# Reading a minibinder's interface with a PemK/MazF toxin

The surface this binder covers combines greasy side chains from strands and a helix with loops that offer exposed backbone and acidic groups. It belongs to a type II toxin-antitoxin system PemK/MazF family toxin from Thermoplasmata.

Target: MIIENLQIWSADVWFEEGTQSKPRPVIVVDSVSYSILQLTSKTEREGYVIKDWEKAGLRKPSVIRTDRLVILRESDFKDYVGTLTERDVEGFLTYLRSNPPYH

Starting binder, 63 residues: NIEEMKEIIKNMKKEEYQEVLEEMRKLYQNATPEERKEYSKIFRLFIFLFLLKQKEEKKEEKQ

Here is the predicted structure of the unmutated complex.
Amino acid sequence: MIIENLQIWSADVWFEEGTQSKPRPVIVVDSVSYSILQLTSKTEREGYVIKDWEKAGLRKPSVIRTDRLVILRESDFKDYVGTLTERDVEGFLTYLRSNPPYH
Amino acid sequence: NIEEMKEIIKNMKKEEYQEVLEEMRKLYQNATPEERKEYSKIFRLFIFLFLLKQKEEKKEEKQ
Repeated sequence: MIIENLQIWSADVWFEEGTQSKPRPVIVVDSVSYSILQLTSKTEREGYVIKDWEKAGLRKPSVIRTDRLVILRESDFKDYVGTLTERDVEGFLTYLRSNPPYH
Repeated sequence: NIEEMKEIIKNMKKEEYQEVLEEMRKLYQNATPEERKEYSKIFRLFIFLFLLKQKEEKKEEKQ
């Protein structure tokens, strides 16, 4: 199983409060550390709004949440979903440049 | 701080990045939930700056 940067996967995401949950879409921001950001279809969430979500393999308009980075284990990745289009890669990187995280 | 981290990342080689990223993974996976929240903030800044650096380098190579 090969996991690469900016791929979208279905994965088990574990939080301190959460018990086992259904796999959810994530985008890989670093494949060495297995760092990911969650995707959500809730429009009130702060993040990068994916323009070409269908071409990326998603079933719904989606936002990349940039407010919480999670590091997964390799075994948490279940299924490859797709990859961002070039336009969305550029858009996401521009978003990160314009919205740096606070300490 | 952010400016110090940008400078460190600017001068890092690929092997150094891989070592740092592997250490980040180990720290996170062996951390308590509370430690993970704090590590996530620092690691997020590093990962985002690294992604932006790689994109900048790719543009310069094509010019």

Nothing here is measured in a lab: structures are computed, and each effect is judged from a model's assessment of the interface. Each mutant is built on, and compared with, the best design so far.

## L21S

What happens when L21, in the binder's second helix, becomes serine?

Prediction: The modelled interaction gets stronger. Leucine rests against target D30 and V32. Serine still touches V32 and hydrogen-bonds to D30, as binder Y17 now does too. A hydroxyl probably suits that carboxylate better than a hydrocarbon does. L21S is carried forward.

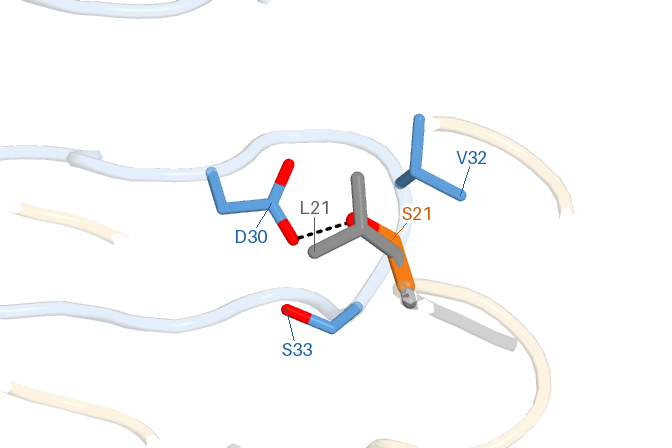
L21S beside target D30, V32 and S33, with the old side chain gray, the new one orange and target residues blue. Each close-up shows one of several predicted models, with close polar atoms joined by dashes; only those that persist from model to model count as bonds in the text.

## F43H

Can histidine stand in for F43 in the binder's third helix?

Prediction: This mutant is expected to be a weaker binder. Phenylalanine lies against target I71, whereas histidine only grazes L69 and I71. The smaller, polar ring seems a poor partner for these greasy residues.

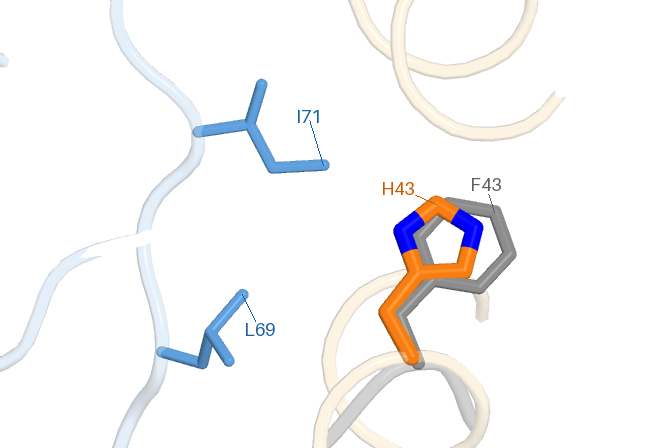
F43H with target L69 and I71.

## R44D and L45N

What follows from putting aspartate and asparagine at neighboring third-helix positions?

Prediction: The modelled interface deteriorates sharply. Binder R44 hydrogen-bonds to the backbone of target T66 and D67 and touches L69 and P101; aspartate keeps only P101. At binder position 45, asparagine retains target Y102 but loses P101. Aspartate cannot donate arginine's hydrogen bonds, a likely cost, though either mutation could contribute.

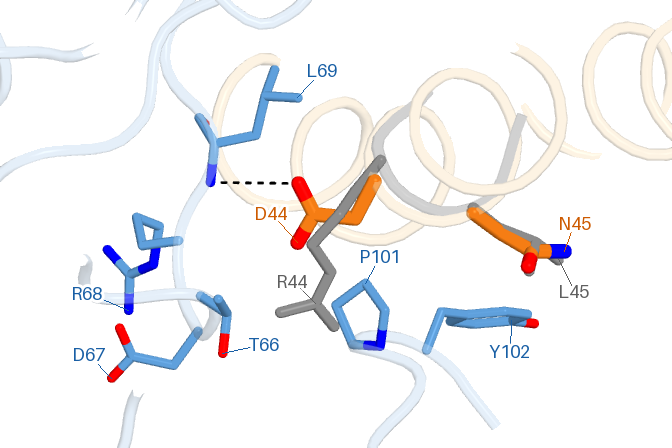
R44D and L45N near target T66, D67, L69, P101 and Y102.

## I2V and E22Q

Does it matter if the first helix loses a methyl group and the second a charge?

Prediction: The modelled interaction is essentially unchanged. Valine touches target Y102 as isoleucine does, and glutamine, like glutamate, hardly reaches target V32. Neither mutation is kept.

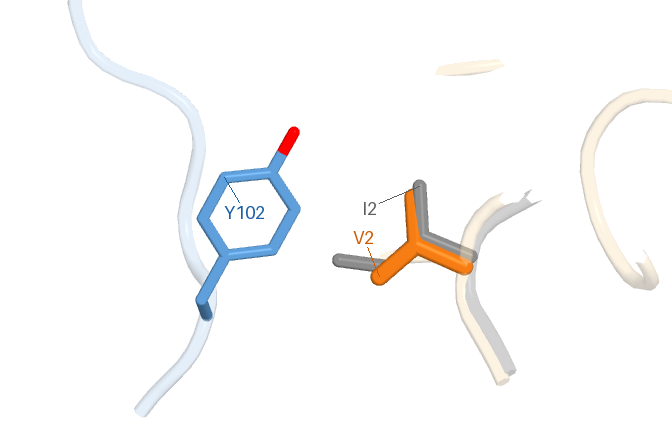
I2V beside target Y102.

## S21E and L52E

How does the binder fare with glutamates in its second and third helices?

Prediction: A much weaker binder is expected. The model finds no reliable placement, so new contacts cannot be read. Glutamate would replace serine's hydrogen bond to target D30 with a like charge, and put charge where binder L52 meets target L93 and R97. Either could be responsible.

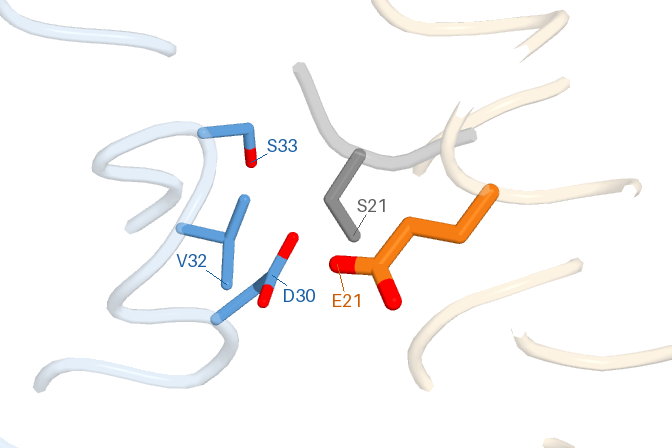
S21E with target D30, V32 and S33.

## F48L

What if leucine replaces the third helix's F48?

Prediction: The modelled interface holds about steady. Leucine keeps target L96 and P101, gives up L37 and T66, and picks up V29. An aromatic ring appears dispensable here, but with no gain, F48 stays.

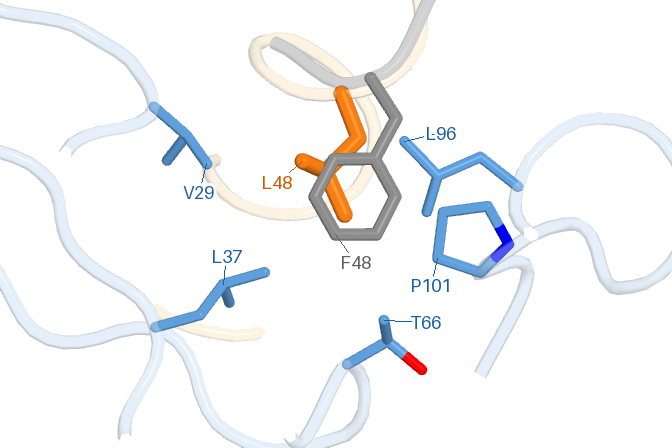
F48L among target V29, L37, T66, L96 and P101.

## R44Y and I47M

What do tyrosine and methionine bring to the middle of the third helix?

Prediction: The modelled interaction gets far weaker. Tyrosine preserves arginine's hydrogen bond to the target's T66 backbone but loses D67. Methionine keeps target D30, trading V29 and L69 for S35. Binder F48 and L51 also lose contacts, so the damage may extend along the helix.

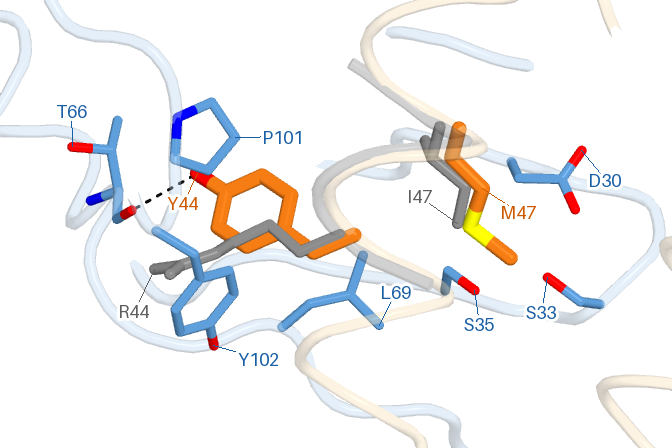
R44Y and I47M near target D30, S35, T66, L69 and P101.

## M5I and Y17F

What comes of isoleucine in the first helix and one hydroxyl fewer in the second?

Prediction: The modelled interface improves. Binder position 5 has no consistent target contact either way, and phenylalanine gives up tyrosine's hydrogen bond to target D30, scarcely touching it. The contacts do not explain the gain. Both mutations are carried forward.

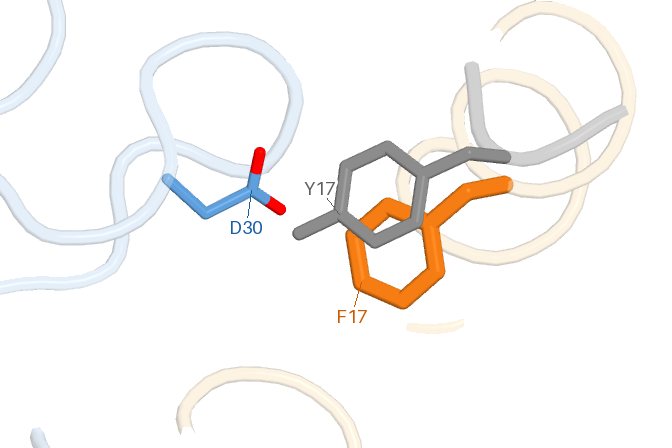
Y17F beside target D30.

## F43H on the updated binder

How does histidine at position 43 do with I5 and F17 present?

Prediction: The modelled interaction weakens greatly. The ring leaves target I71 for L69, and binder Q29 and S40 lose their hydrogen bonds to the backbone of those two residues, respectively. A new salt bridge from binder K55 to target E90 evidently does not compensate. Phenylalanine may help seat this whole loop.

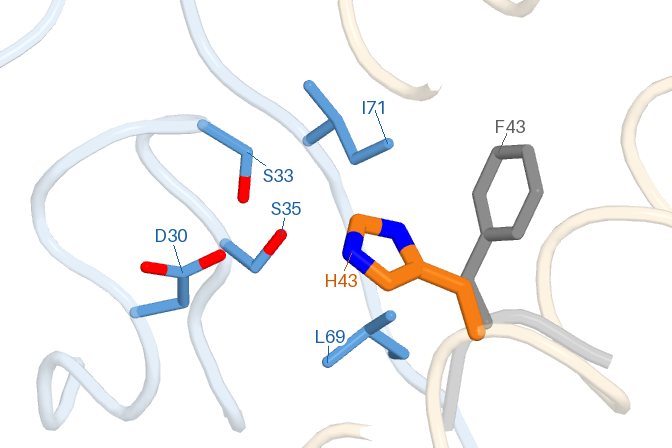
F43H with target D30, S33, S35, L69 and I71.

## L49F and L52P

What is the effect of a phenylalanine and a proline further along the third helix?

Prediction: Weaker binding is expected. Phenylalanine reaches target P100, where leucine has no regular partner, and proline retains contact with target L93, L96 and R97. However, binder F43 slips off target I71. Proline lacks the backbone NH that a helix uses, so distortion is plausible.

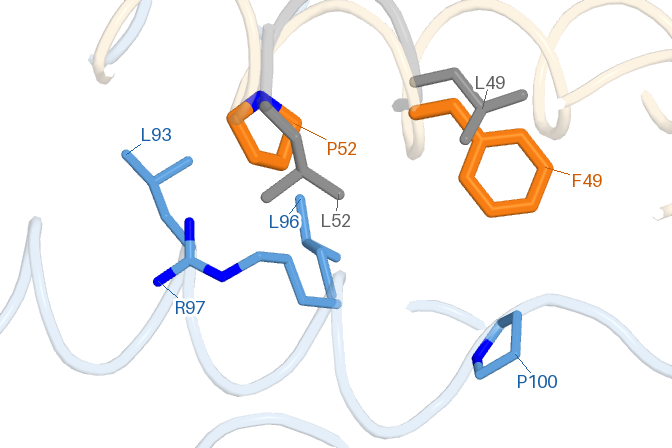
L49F and L52P near target L93, L96, R97 and P100.

## Q29F and L52P

And if that proline accompanies a phenylalanine in the second helix?

Prediction: The modelled interface deteriorates severely. Phenylalanine spreads over target I71, L72 and R73 but forfeits glutamine's hydrogen bond to the I71 backbone. Proline loses target L96, and binder R44 loses its bond to target D67. The mutations' shares cannot be separated.

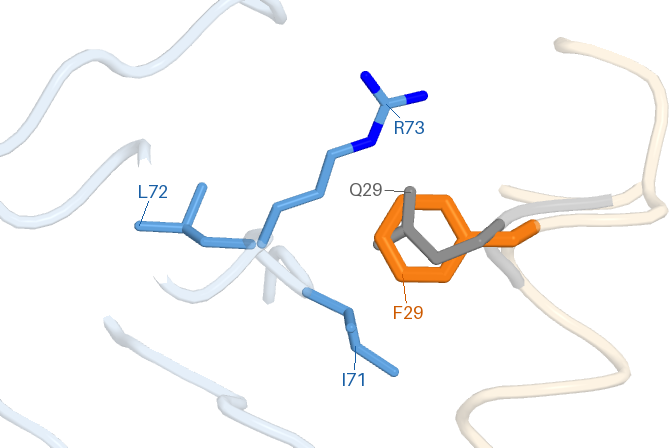
Q29F with target I71, L72 and R73.

## L51M and Q54E

What do methionine and glutamate do toward the end of the third helix?

Prediction: A stronger binder is expected. Methionine keeps leucine's contact with target L93 and adds V29, perhaps because its flexible chain reaches further. Glutamine only brushes target N5, and glutamate has no lasting contact. Binder K55 gains a salt bridge to target E90, while binder I47 loses target L69. Both mutations are carried forward, and they share the credit.

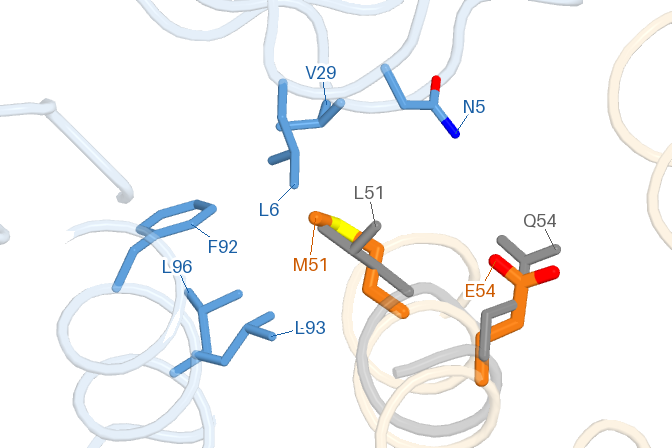
L51M and Q54E near target N5, L6, V29 and L93.

## S40A and L52P

What happens when the third helix takes alanine at 40 and proline at 52?

Prediction: The modelled interaction gets weaker. Alanine touches target L69 but cannot make serine's hydrogen bond to its backbone. Proline keeps target R97 while losing L93 and L96. Every L52P mutant so far falls behind, which points to the proline, although it is never tested alone.

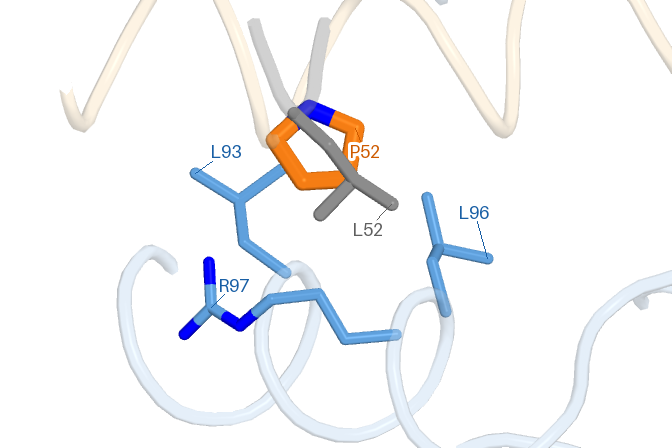
L52P with target L93, L96 and R97.

## Q29L and F48Y

How does exchanging a second-helix amide for leucine, while adding a third-helix hydroxyl, turn out?

Prediction: Expected binding stays about the same. Leucine abandons the hydrogen bond to the target's I71 backbone and leans on R73. Tyrosine keeps phenylalanine's contacts and bonds to the target's T66 backbone. The effects may cancel, or both may be small. Neither mutation is kept.

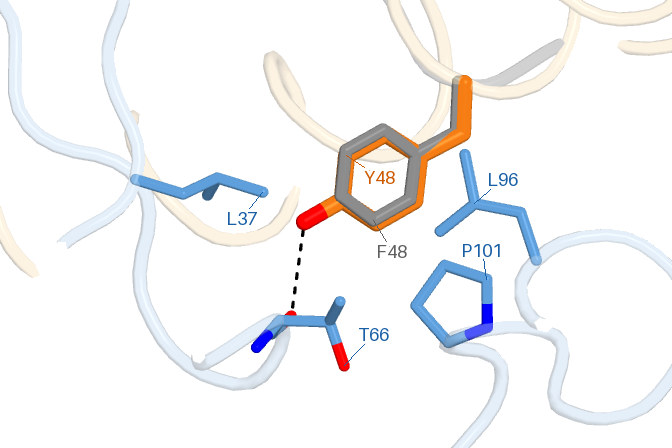
F48Y among target L37, T66, L96 and P101.

## R44E and F48R

Can arginine move one helical turn along, leaving glutamate behind?

Prediction: The modelled interface deteriorates. Glutamate touches only target L69. The new arginine hydrogen-bonds to the backbone of target T66 and N99, and keeps L96 and P101 but not L37. As with the other replacements of binder R44, contact with target D67 disappears.

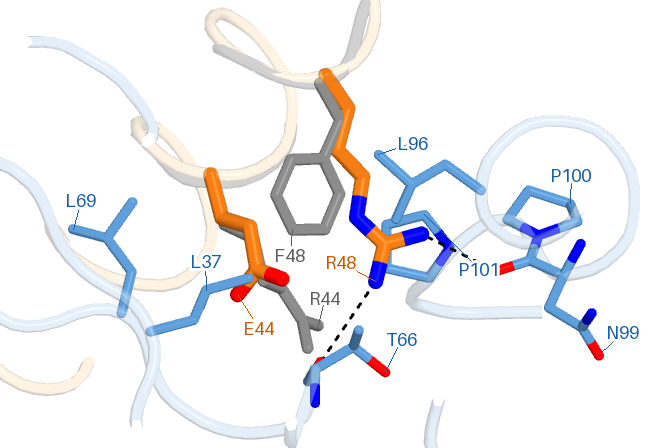
R44E and F48R near target L37, T66, L69, L96, N99 and P101.

## S21F and E22I

What about two hydrophobic side chains in the second helix?

Prediction: This is expected to be a far weaker binder. Phenylalanine presses against target D30 and V32 without serine's hydrogen bond, and isoleucine makes closer contact with V32 than glutamate does. Binder Q29 also loses its bond to target I71. Covering a carboxylate with a greasy group is probably costly, consistent with L21S.

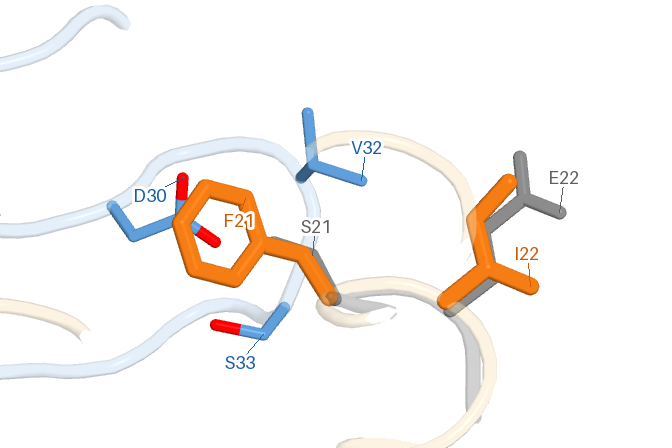
S21F and E22I with target D30, V32 and S33.

## What the target asks of a binder

The best design overall carries M5I, Y17F, L21S, L51M and Q54E. Its modelled interface is confidently placed and greatly improved over the start.

Final binder: NIEEIKEIIKNMKKEEFQEVSEEMRKLYQNATPEERKEYSKIFRLFIFLFMLKEKEEKKEEKQ

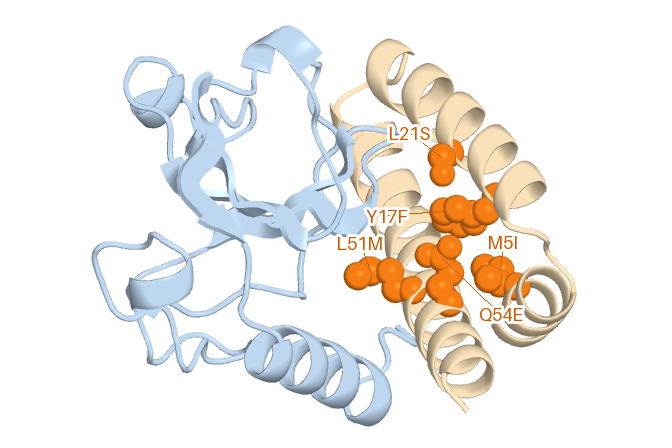
The final complex, with the target pale blue, the binder pale orange and side chains that differ from the start as orange spheres.

The predictions favor a small hydrogen-bond donor at binder position 21, facing target D30, and phenylalanine over histidine at 43, against target I71. These have the clearest support, from single mutations. They also favor keeping R44, which bonds to the backbone of target T66 and D67, although its replacements all come paired with other mutations. Binder Q29 and S40 supply further bonds to the target's backbone.

Along the third helix, hydrophobic I47, F48, M51 and L52 together cover target V29, L37, L93, L96 and P101, with K55 meeting target E90. Position 48 accepts leucine, and apparently tyrosine. The predictions favor avoiding bulky or acidic residues at 21, the loss of arginine at 44, and proline or glutamate at 52.